What makes a nanobody better against a flavodoxin

The target is a flavodoxin from Erysipelotrichaceae, possibly one domain of it: MSILVSYFSTGGVTANAAKKIAAVTGGRIFEIEPEIPYSFKDLDWMDSHSRSTLESKDPNAKVALKKLPNLIGVKTLFVGFPVWWYTCPKIIDTFLASLNLKGIQVIPFCTSGGTPLQTCEKKMKASNPGLDWKPGLRLTASTTLEQIRAWIDSLNLA
The binder is a nanobody, numbered straight along its chain, and it starts as: QVQLQESGGGLVQAGGSLRLSCTTSGLILSLYYMSWFRQAPGEEREFVGAISPSGGSTDYADSVKGRFTISRDNAKNTFYLQMNSLKTEDTAVYYCAAGDFEFPGSRDYYDYWGQGTQVTVSS

Here is the predicted structure of the unmutated complex.
């Protein structure tokens, strides 16, 4: 299969979005996992010293990854994430920087309470220049497989 | 099914106090950030304040700091907004909201909202 659907998720919302995309595309799924999982305390954004807050303040933060995917035969990489501080979590930047994506189309998707994907895309493209970025989509619990198929069709993938 | 219901709104004179309650059902409240928002006619919805799942951290908009206090009673599935030293500019519909912990750092990450309760502050 030439499609890999990768995602980072802490509460399952983005994992469910990734499953929908995989169902439409037939792509295989890869979970982007930190070596040290995020706890509830790590995600407390009101605590100025929580892990997620410290990461958000550090433009050079790197998040050690548990493993990387095998890209043999991959032509299209979906990369999914929950929106953190109006952008992608730093683990996403670490993930993309750890891969050789030459010749691979990169398609972002996100979940959020309301923040649109375009809020994140400028920073992601600036942080990961030279990638073949394609238009992404924000998914919600109500996003149907038909809506996902229409989005994927609009991308004219090989 | 998750439901949030605000109560305690009403008419109050400037300088007075009012306490809003948000009763929840269908949530394990200790797993959610709880927030108050308000919306005056013709204006965008405004963040008022939030409290962490444990109650150990609070955050307030600058316009209400020192006058408003947020608290929660997880055993009663209830979340409160104590409003003191009320001003006419505090007049608005007040909403409670509950948000999943998955979306750190975004004040728009609320999955569940109440219907709102009117607070009117007269001069």
Every structure and every verdict on binding here comes from computation; nothing has been measured.

Is the nanobody predicted to bind the target better with Y33->W, F103->N, R107->I and Y109->G? In the starting design, the first incumbent, Y33 in CDR1 hydrogen-bonds to the backbone of the target's L43 and lies against W45 and M46. The other three are in CDR3: F103 rests on V13, P82, T111 and S112, R107 on W45, and Y109 on S112 and G113.

Prediction: No, worse. The incumbent stays. The model doesn't settle on a placement for the new side chains, so there are no new contacts to read. Asparagine and glycine probably give up aromatic surface that F103 and Y109 supplied, but four replacements came together and none can be blamed alone.

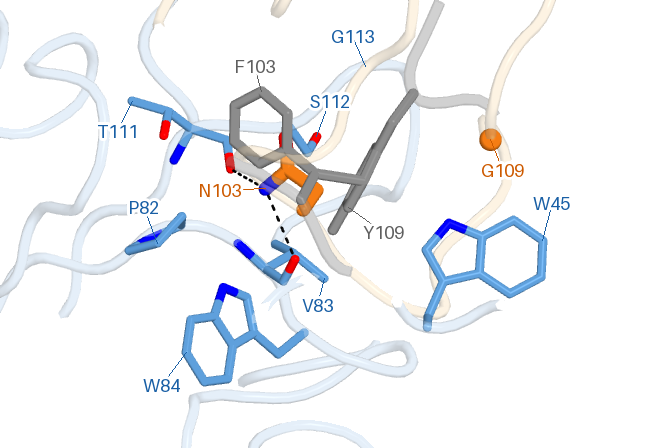
F103->N and Y109->G beside the target's P82, T111, S112 and G113, with the old side chains gray, the new ones orange and the target's residues blue. Each close-up shows one of several predicted models, with close polar atoms joined by dashes; the discussion ignores those that don't recur across predictions.

Do I51->V, F103->R and R107->S improve predicted binding, or are they a liability? I51, in CDR2, only grazes the target's M46. F103 and R107 have the contacts just described.

Prediction: They're a liability, and the incumbent stays. Again the new side chains have no dependable placement. A likely contributor is F103->R, which puts a positive charge where a greasy ring had been lying against V13 and P82.

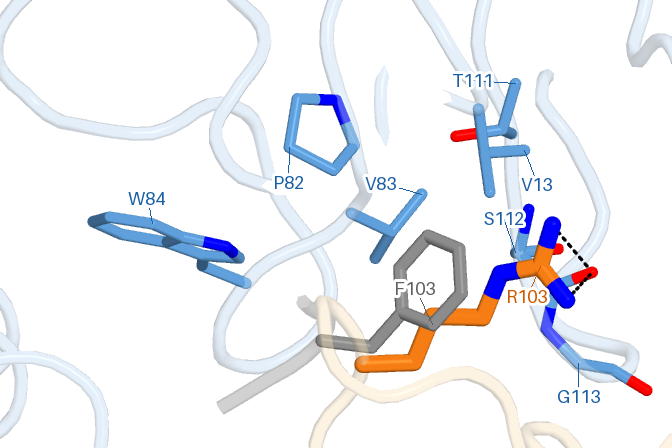
F103->R beside the target's V13, P82, T111 and S112.

If S52->Y, D59->I and D108->Y went into the binder, would the modelled complex with the target be more or less stable? All three old residues touch the target only lightly: S52 near D44 and M46, D59 near W45, both from CDR2, and D108 in CDR3 near Y86, G113, G114 and T115.

Prediction: Less stable. The incumbent stays. The replacements can't be placed reliably, so the contacts don't explain the result. Bulk may be the trouble, since two of the three bring in a large tyrosine.

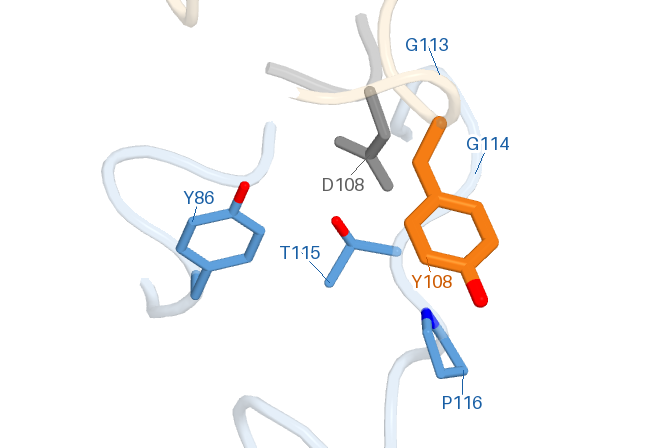
D108->Y, laid onto the earlier design's pose, near the target's Y86, G113, G114 and T115.

Where does the P104->V variant land relative to the incumbent? P104 is in the middle of CDR3, packed among the target's L43, W45, S52 and W84, and its backbone hydrogen-bonds with the backbone of W85.

Prediction: Far above it, and this variant becomes the incumbent. V104 keeps the backbone bond and still covers L43, W45 and W84, trading S52 for W85. Nearby, F103 reaches G113, while Y109 leaves S112 for Y86 and G114. This is a single replacement, so the predicted gain belongs to it. Valine likely suits the spot because it stays greasy without proline's rigid ring.

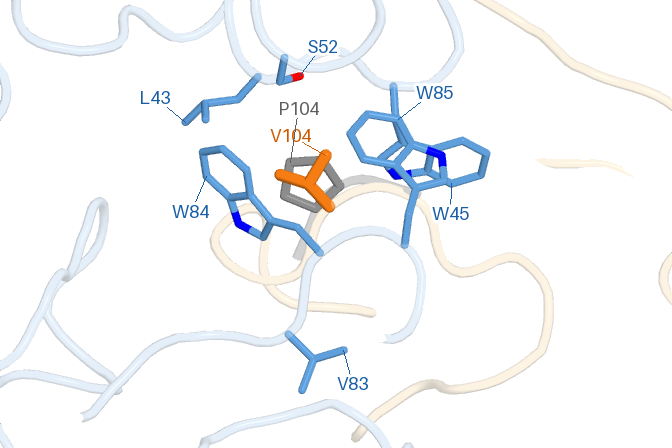
P104->V among the target's L43, W45, W84 and W85.

Choose one label for L31->R with V104->L: beneficial, detrimental or neutral. L31, in CDR1, packs against the target's F40. V104 has the contacts just given.

Prediction: Beneficial, and the pair is carried forward. R31 now hydrogen-bonds to the backbone of G11. L104 holds the same four residues, and its backbone pairs with both V83 and W85. D108 also gains contact with Y86, while R107 lets go of W45. Leucine's extra length probably fills the greasy pocket at least as well, though the two replacements can't be separated.

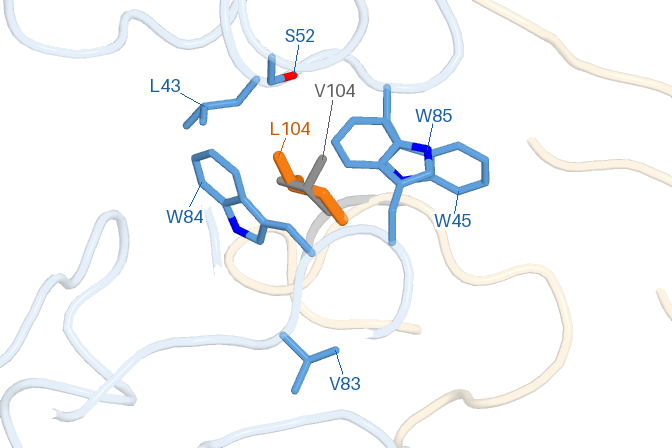
V104->L among the target's L43, W45, W84 and W85.

Is the nanobody predicted to bind better with Y33->R, S52->T, D108->Y and Y109->N? In the incumbent, Y33 still bonds to the backbone of L43 and packs on W45 and M46, and S52 still only brushes D44 and M46. D108 hydrogen-bonds to the target's Y86 and rests on it, and Y109 lies on G114, T115 and P116.

Prediction: No, far worse. The incumbent stays. R33 keeps only W45, and T52 sits more fully on D44 and M46. Y108 loses Y86 and merely grazes G113, while N109 swaps its packing for a hydrogen bond to the backbone of G113. S57 also loses a hydrogen bond to D44. One plausible factor is that tyrosine is too bulky at 108 to keep aspartate's contact with Y86.

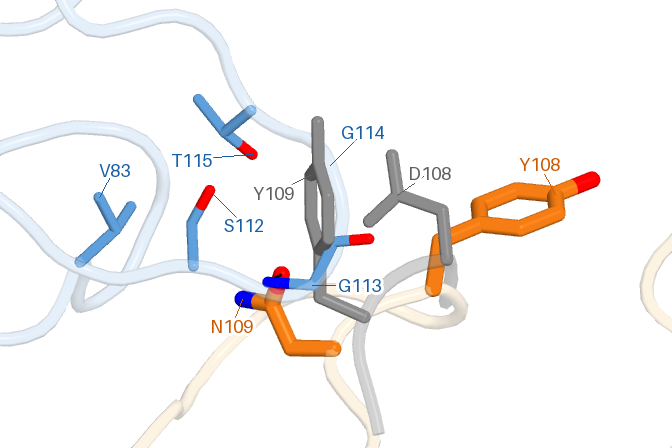
D108->Y and Y109->N near the target's G113, G114 and T115, with the old binder laid onto the new pose.

Do G99->I, F103->Y and S106->M improve predicted binding, or are they a liability? All three are in CDR3. G99 has no steady contact, F103 covers the target's V13, P82, T111, S112 and G113, and S106 just grazes W45 and Y86.

Prediction: They improve it, and all three are kept. I99 now touches G113. Y103 keeps everything but V13. M106 packs against V83, W85, Y86 and T115, perhaps the most useful change, since a long greasy side chain covers surface that a small serine can't.

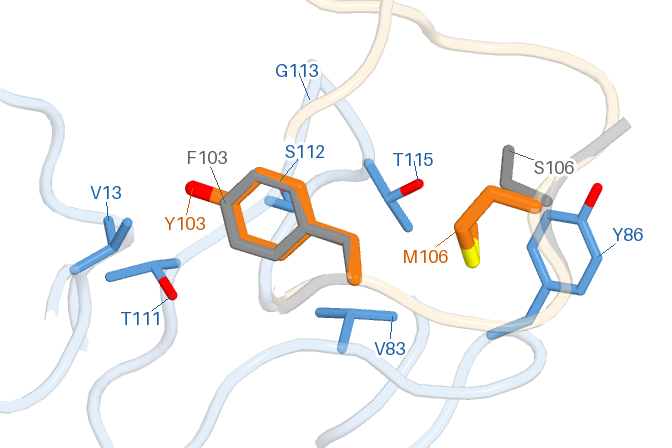
F103->Y and S106->M near the target's V83, Y86, T111, S112 and T115.

If S57->Q, Y103->N, L104->Y and M106->W went in, would the modelled complex be more or less stable? S57, in CDR2, hydrogen-bonds to the target's D44 and touches M46. Y103, L104 and M106 have the contacts already described.

Prediction: Much less stable. The incumbent stays. Q57 loses the bond to D44, and N103 bonds to T111 but no longer covers P82. Y104 gives up L43 and the backbone bond with W85, and W106 keeps only W85 and Y86. Asparagine is probably too small and polar to replace the ring at 103, but the other changes may matter as much.

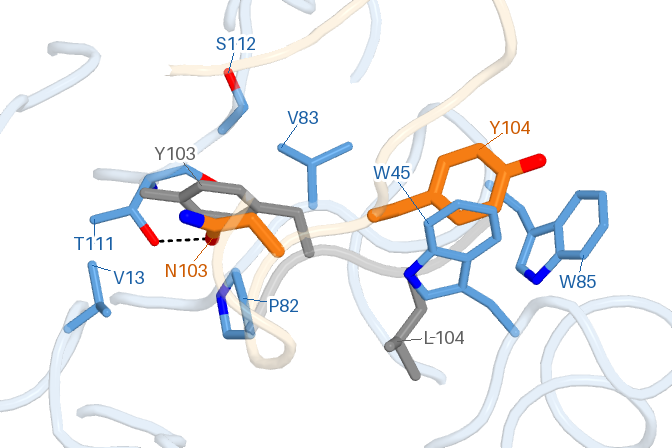
Y103->N and L104->Y near the target's W45, P82, W85, T111 and S112.

Where does the variant with I28->T, M106->N and Y109->E land relative to the incumbent? I28, in CDR1, has no steady contact. M106 packs on the target's V83, W85, Y86 and T115, and Y109 on G114 and T115.

Prediction: Below it, so the incumbent stays. T28 still touches nothing. N106 hydrogen-bonds to Y86 but loses the other three residues. E109 gains hydrogen bonds to T115 and to the backbone of G114 and T115. The likely cost is at 106, where a short polar side chain can't match methionine's greasy cover.

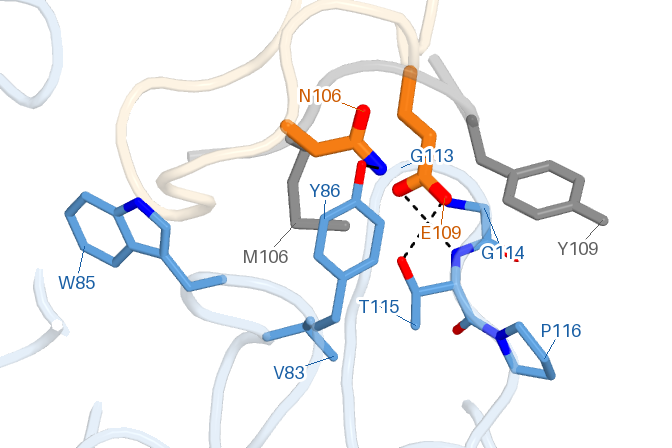
M106->N and Y109->E near the target's V83, W85, Y86, G114 and T115.

Choose one label for Y109->E on its own: beneficial, detrimental or neutral. The tyrosine again starts out packed on the target's G114 and T115.

Prediction: Detrimental. The incumbent stays. E109 makes the same new hydrogen bonds as before, and R107 returns to W45. Against that, D59 loses M46, Y103 loses G113 and M106 loses T115. On balance the contacts don't explain the verdict, a reminder that more hydrogen bonds needn't mean a better predicted binder.

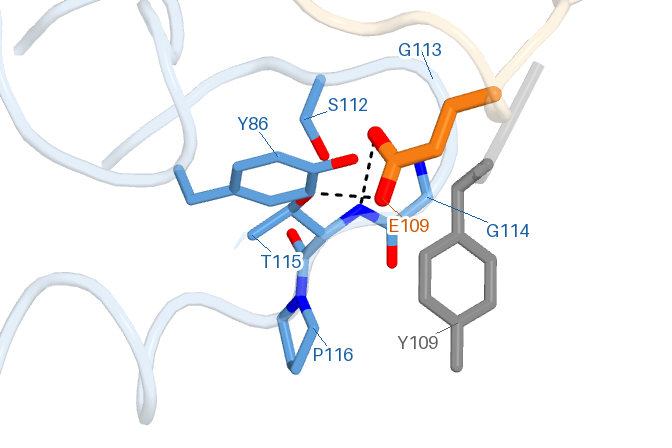
Y109->E near the target's G113, G114 and T115.

Is the nanobody predicted to bind better with Y33->A, S54->L, D108->G and Y109->E? Y33 now packs on the target's W45 and M46 without its earlier hydrogen bond. S54, in CDR2, touches nothing steadily. D108 bonds to Y86 through its side chain, and Y109 rests on G114 and T115.

Prediction: Yes, better, and all four are carried forward. A33 barely reaches M46, and L54 still has no steady contact. G108 bonds to Y86 through its backbone instead, and E109 packs on G114 and T115. Y109->E loses when D108 is present and sits in a winning group when it is gone, so removing a neighboring negative charge may be what makes glutamate tolerable.

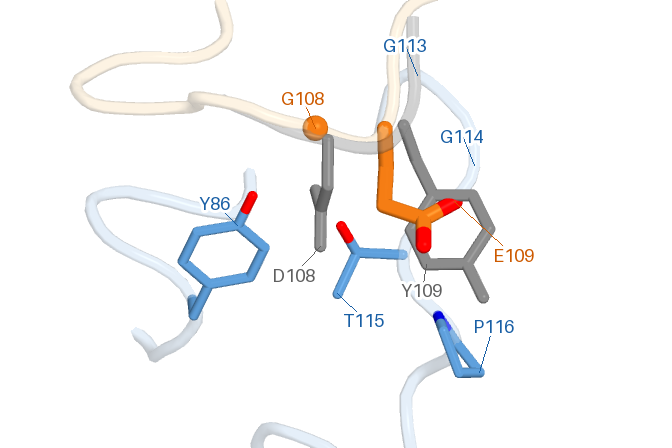
D108->G and Y109->E near the target's Y86, G114 and T115.

Do S52->G, D100->E, E102->D and L104->D improve predicted binding, or are they a liability? S52 packs on the target's M46, and D100 grazes V13. E102 is the busiest residue in CDR3: its side chain hydrogen-bonds to S9 and T14 and to the backbone from T10 through T14, and its own backbone bonds to W84. L104 lies among L43, W45, W84 and W85.

Prediction: They're a serious liability. The incumbent stays, and the new side chains have no reliable placement. L104->D likely hurts by putting a charge in a greasy pocket, though the group can't be untangled.

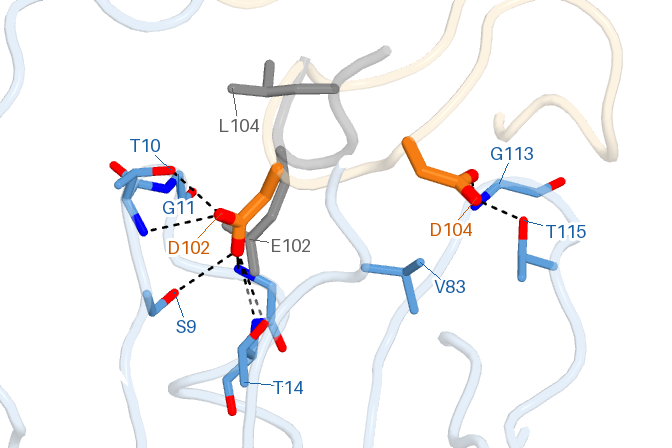
E102->D and L104->D near the target's S9, G11, V13 and T14.

If T58->Y, E102->D, L104->I and G105->F went in, would the modelled complex be more or less stable? T58, in CDR2, grazes the target's M46, and G105, in CDR3, grazes W45, W85 and Y86. E102 and L104 are as before.

Prediction: Much less stable. The incumbent stays, and the replacements again can't be placed. Aspartate keeps glutamate's charge but is shorter, so it may not reach all of E102's partners.

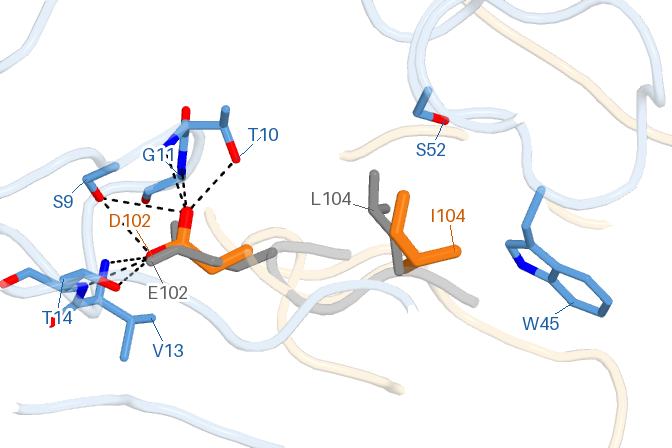
E102->D and L104->I near the target's S9, G11, T14 and W45.

Where does the variant with D100->E, F101->D and L104->M land relative to the incumbent? D100 and L104 are as before, and F101, also in CDR3, packs on the target's G11.

Prediction: Far below it, so the incumbent stays. E100 gains V13, and M104 keeps all of leucine's contacts and adds S52. D101, however, touches nothing steadily, R31 loses its bond to G11, and E102 loses one to T10. Swapping a greasy ring for a charge at 101 is the likeliest culprit.

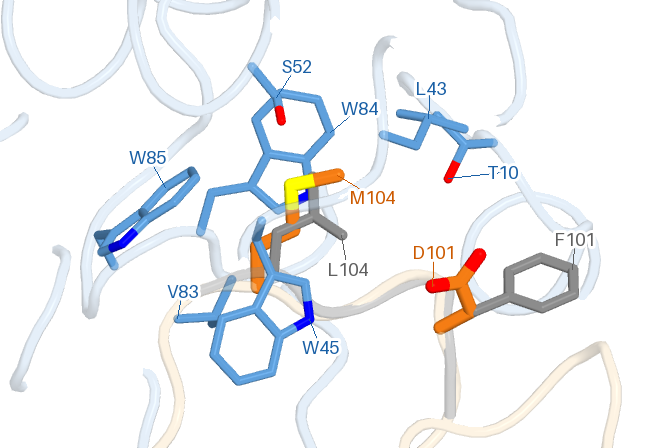
F101->D and L104->M near the target's T10, L43, W45, W84 and W85.

Choose one label for S57->R, F101->Y, L104->I and G105->R: beneficial, detrimental or neutral. S57 hydrogen-bonds to the target's D44, and the other three are as before.

Prediction: Strongly detrimental. The incumbent stays. With no dependable placement, the contacts can't say why. Arginine may simply be too large at 105, where glycine sits close to W45, W85 and Y86.

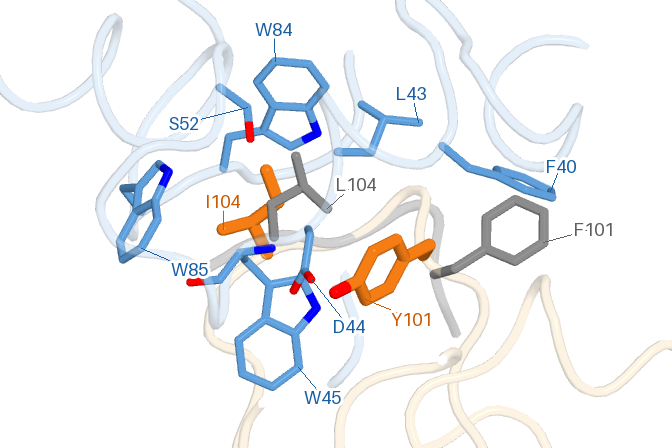
F101->Y and L104->I near the target's L43, W45, W84 and W85.

The best design overall is therefore the variant that brought in A33, L54, G108 and E109, predicted to bind far better than the start: QVQLQESGGGLVQAGGSLRLSCTTSGLILSRYAMSWFRQAPGEEREFVGAISPLGGSTDYADSVKGRFTISRDNAKNTFYLQMNSLKTEDTAVYYCAAIDFEYLGMRGEYDYWGQGTQVTVSS

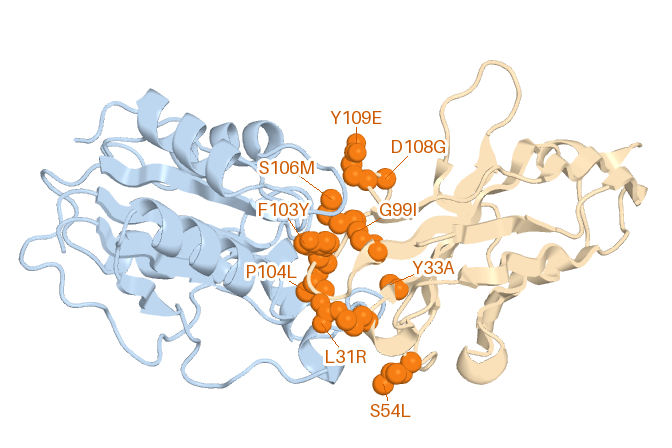
The whole final complex, with the target pale blue, the binder pale orange and the side chains that differ from the start as orange spheres.

What does this target want from a binder? The predictions favor a CDR3 that does most of the work. Position 104 needs a medium-sized greasy side chain among L43, W45, W84 and W85: valine is predicted to beat proline on its own, and leucine is in the best design. Tyrosine, aspartate, isoleucine and methionine there appear only in losing groups, so their own effects are unsure. Position 103 favors an aromatic ring, phenylalanine or tyrosine, over asparagine or arginine. Position 106 favors methionine, with its long greasy reach, over asparagine or tryptophan.

The predictions also favor keeping glutamate at 102, whose side chain bonds along the loop from S9 to T14; both groups with aspartate there fall far behind. They favor phenylalanine at 101 and small glycine at 105, and they speak against tyrosine at 108. Glutamate at 109 looks best paired with glycine at 108. Outside CDR3, arginine at 31 can bond to the backbone of G11, and serine at 57 to D44. Most of these lessons come from grouped replacements, so treat them as leads to test one at a time.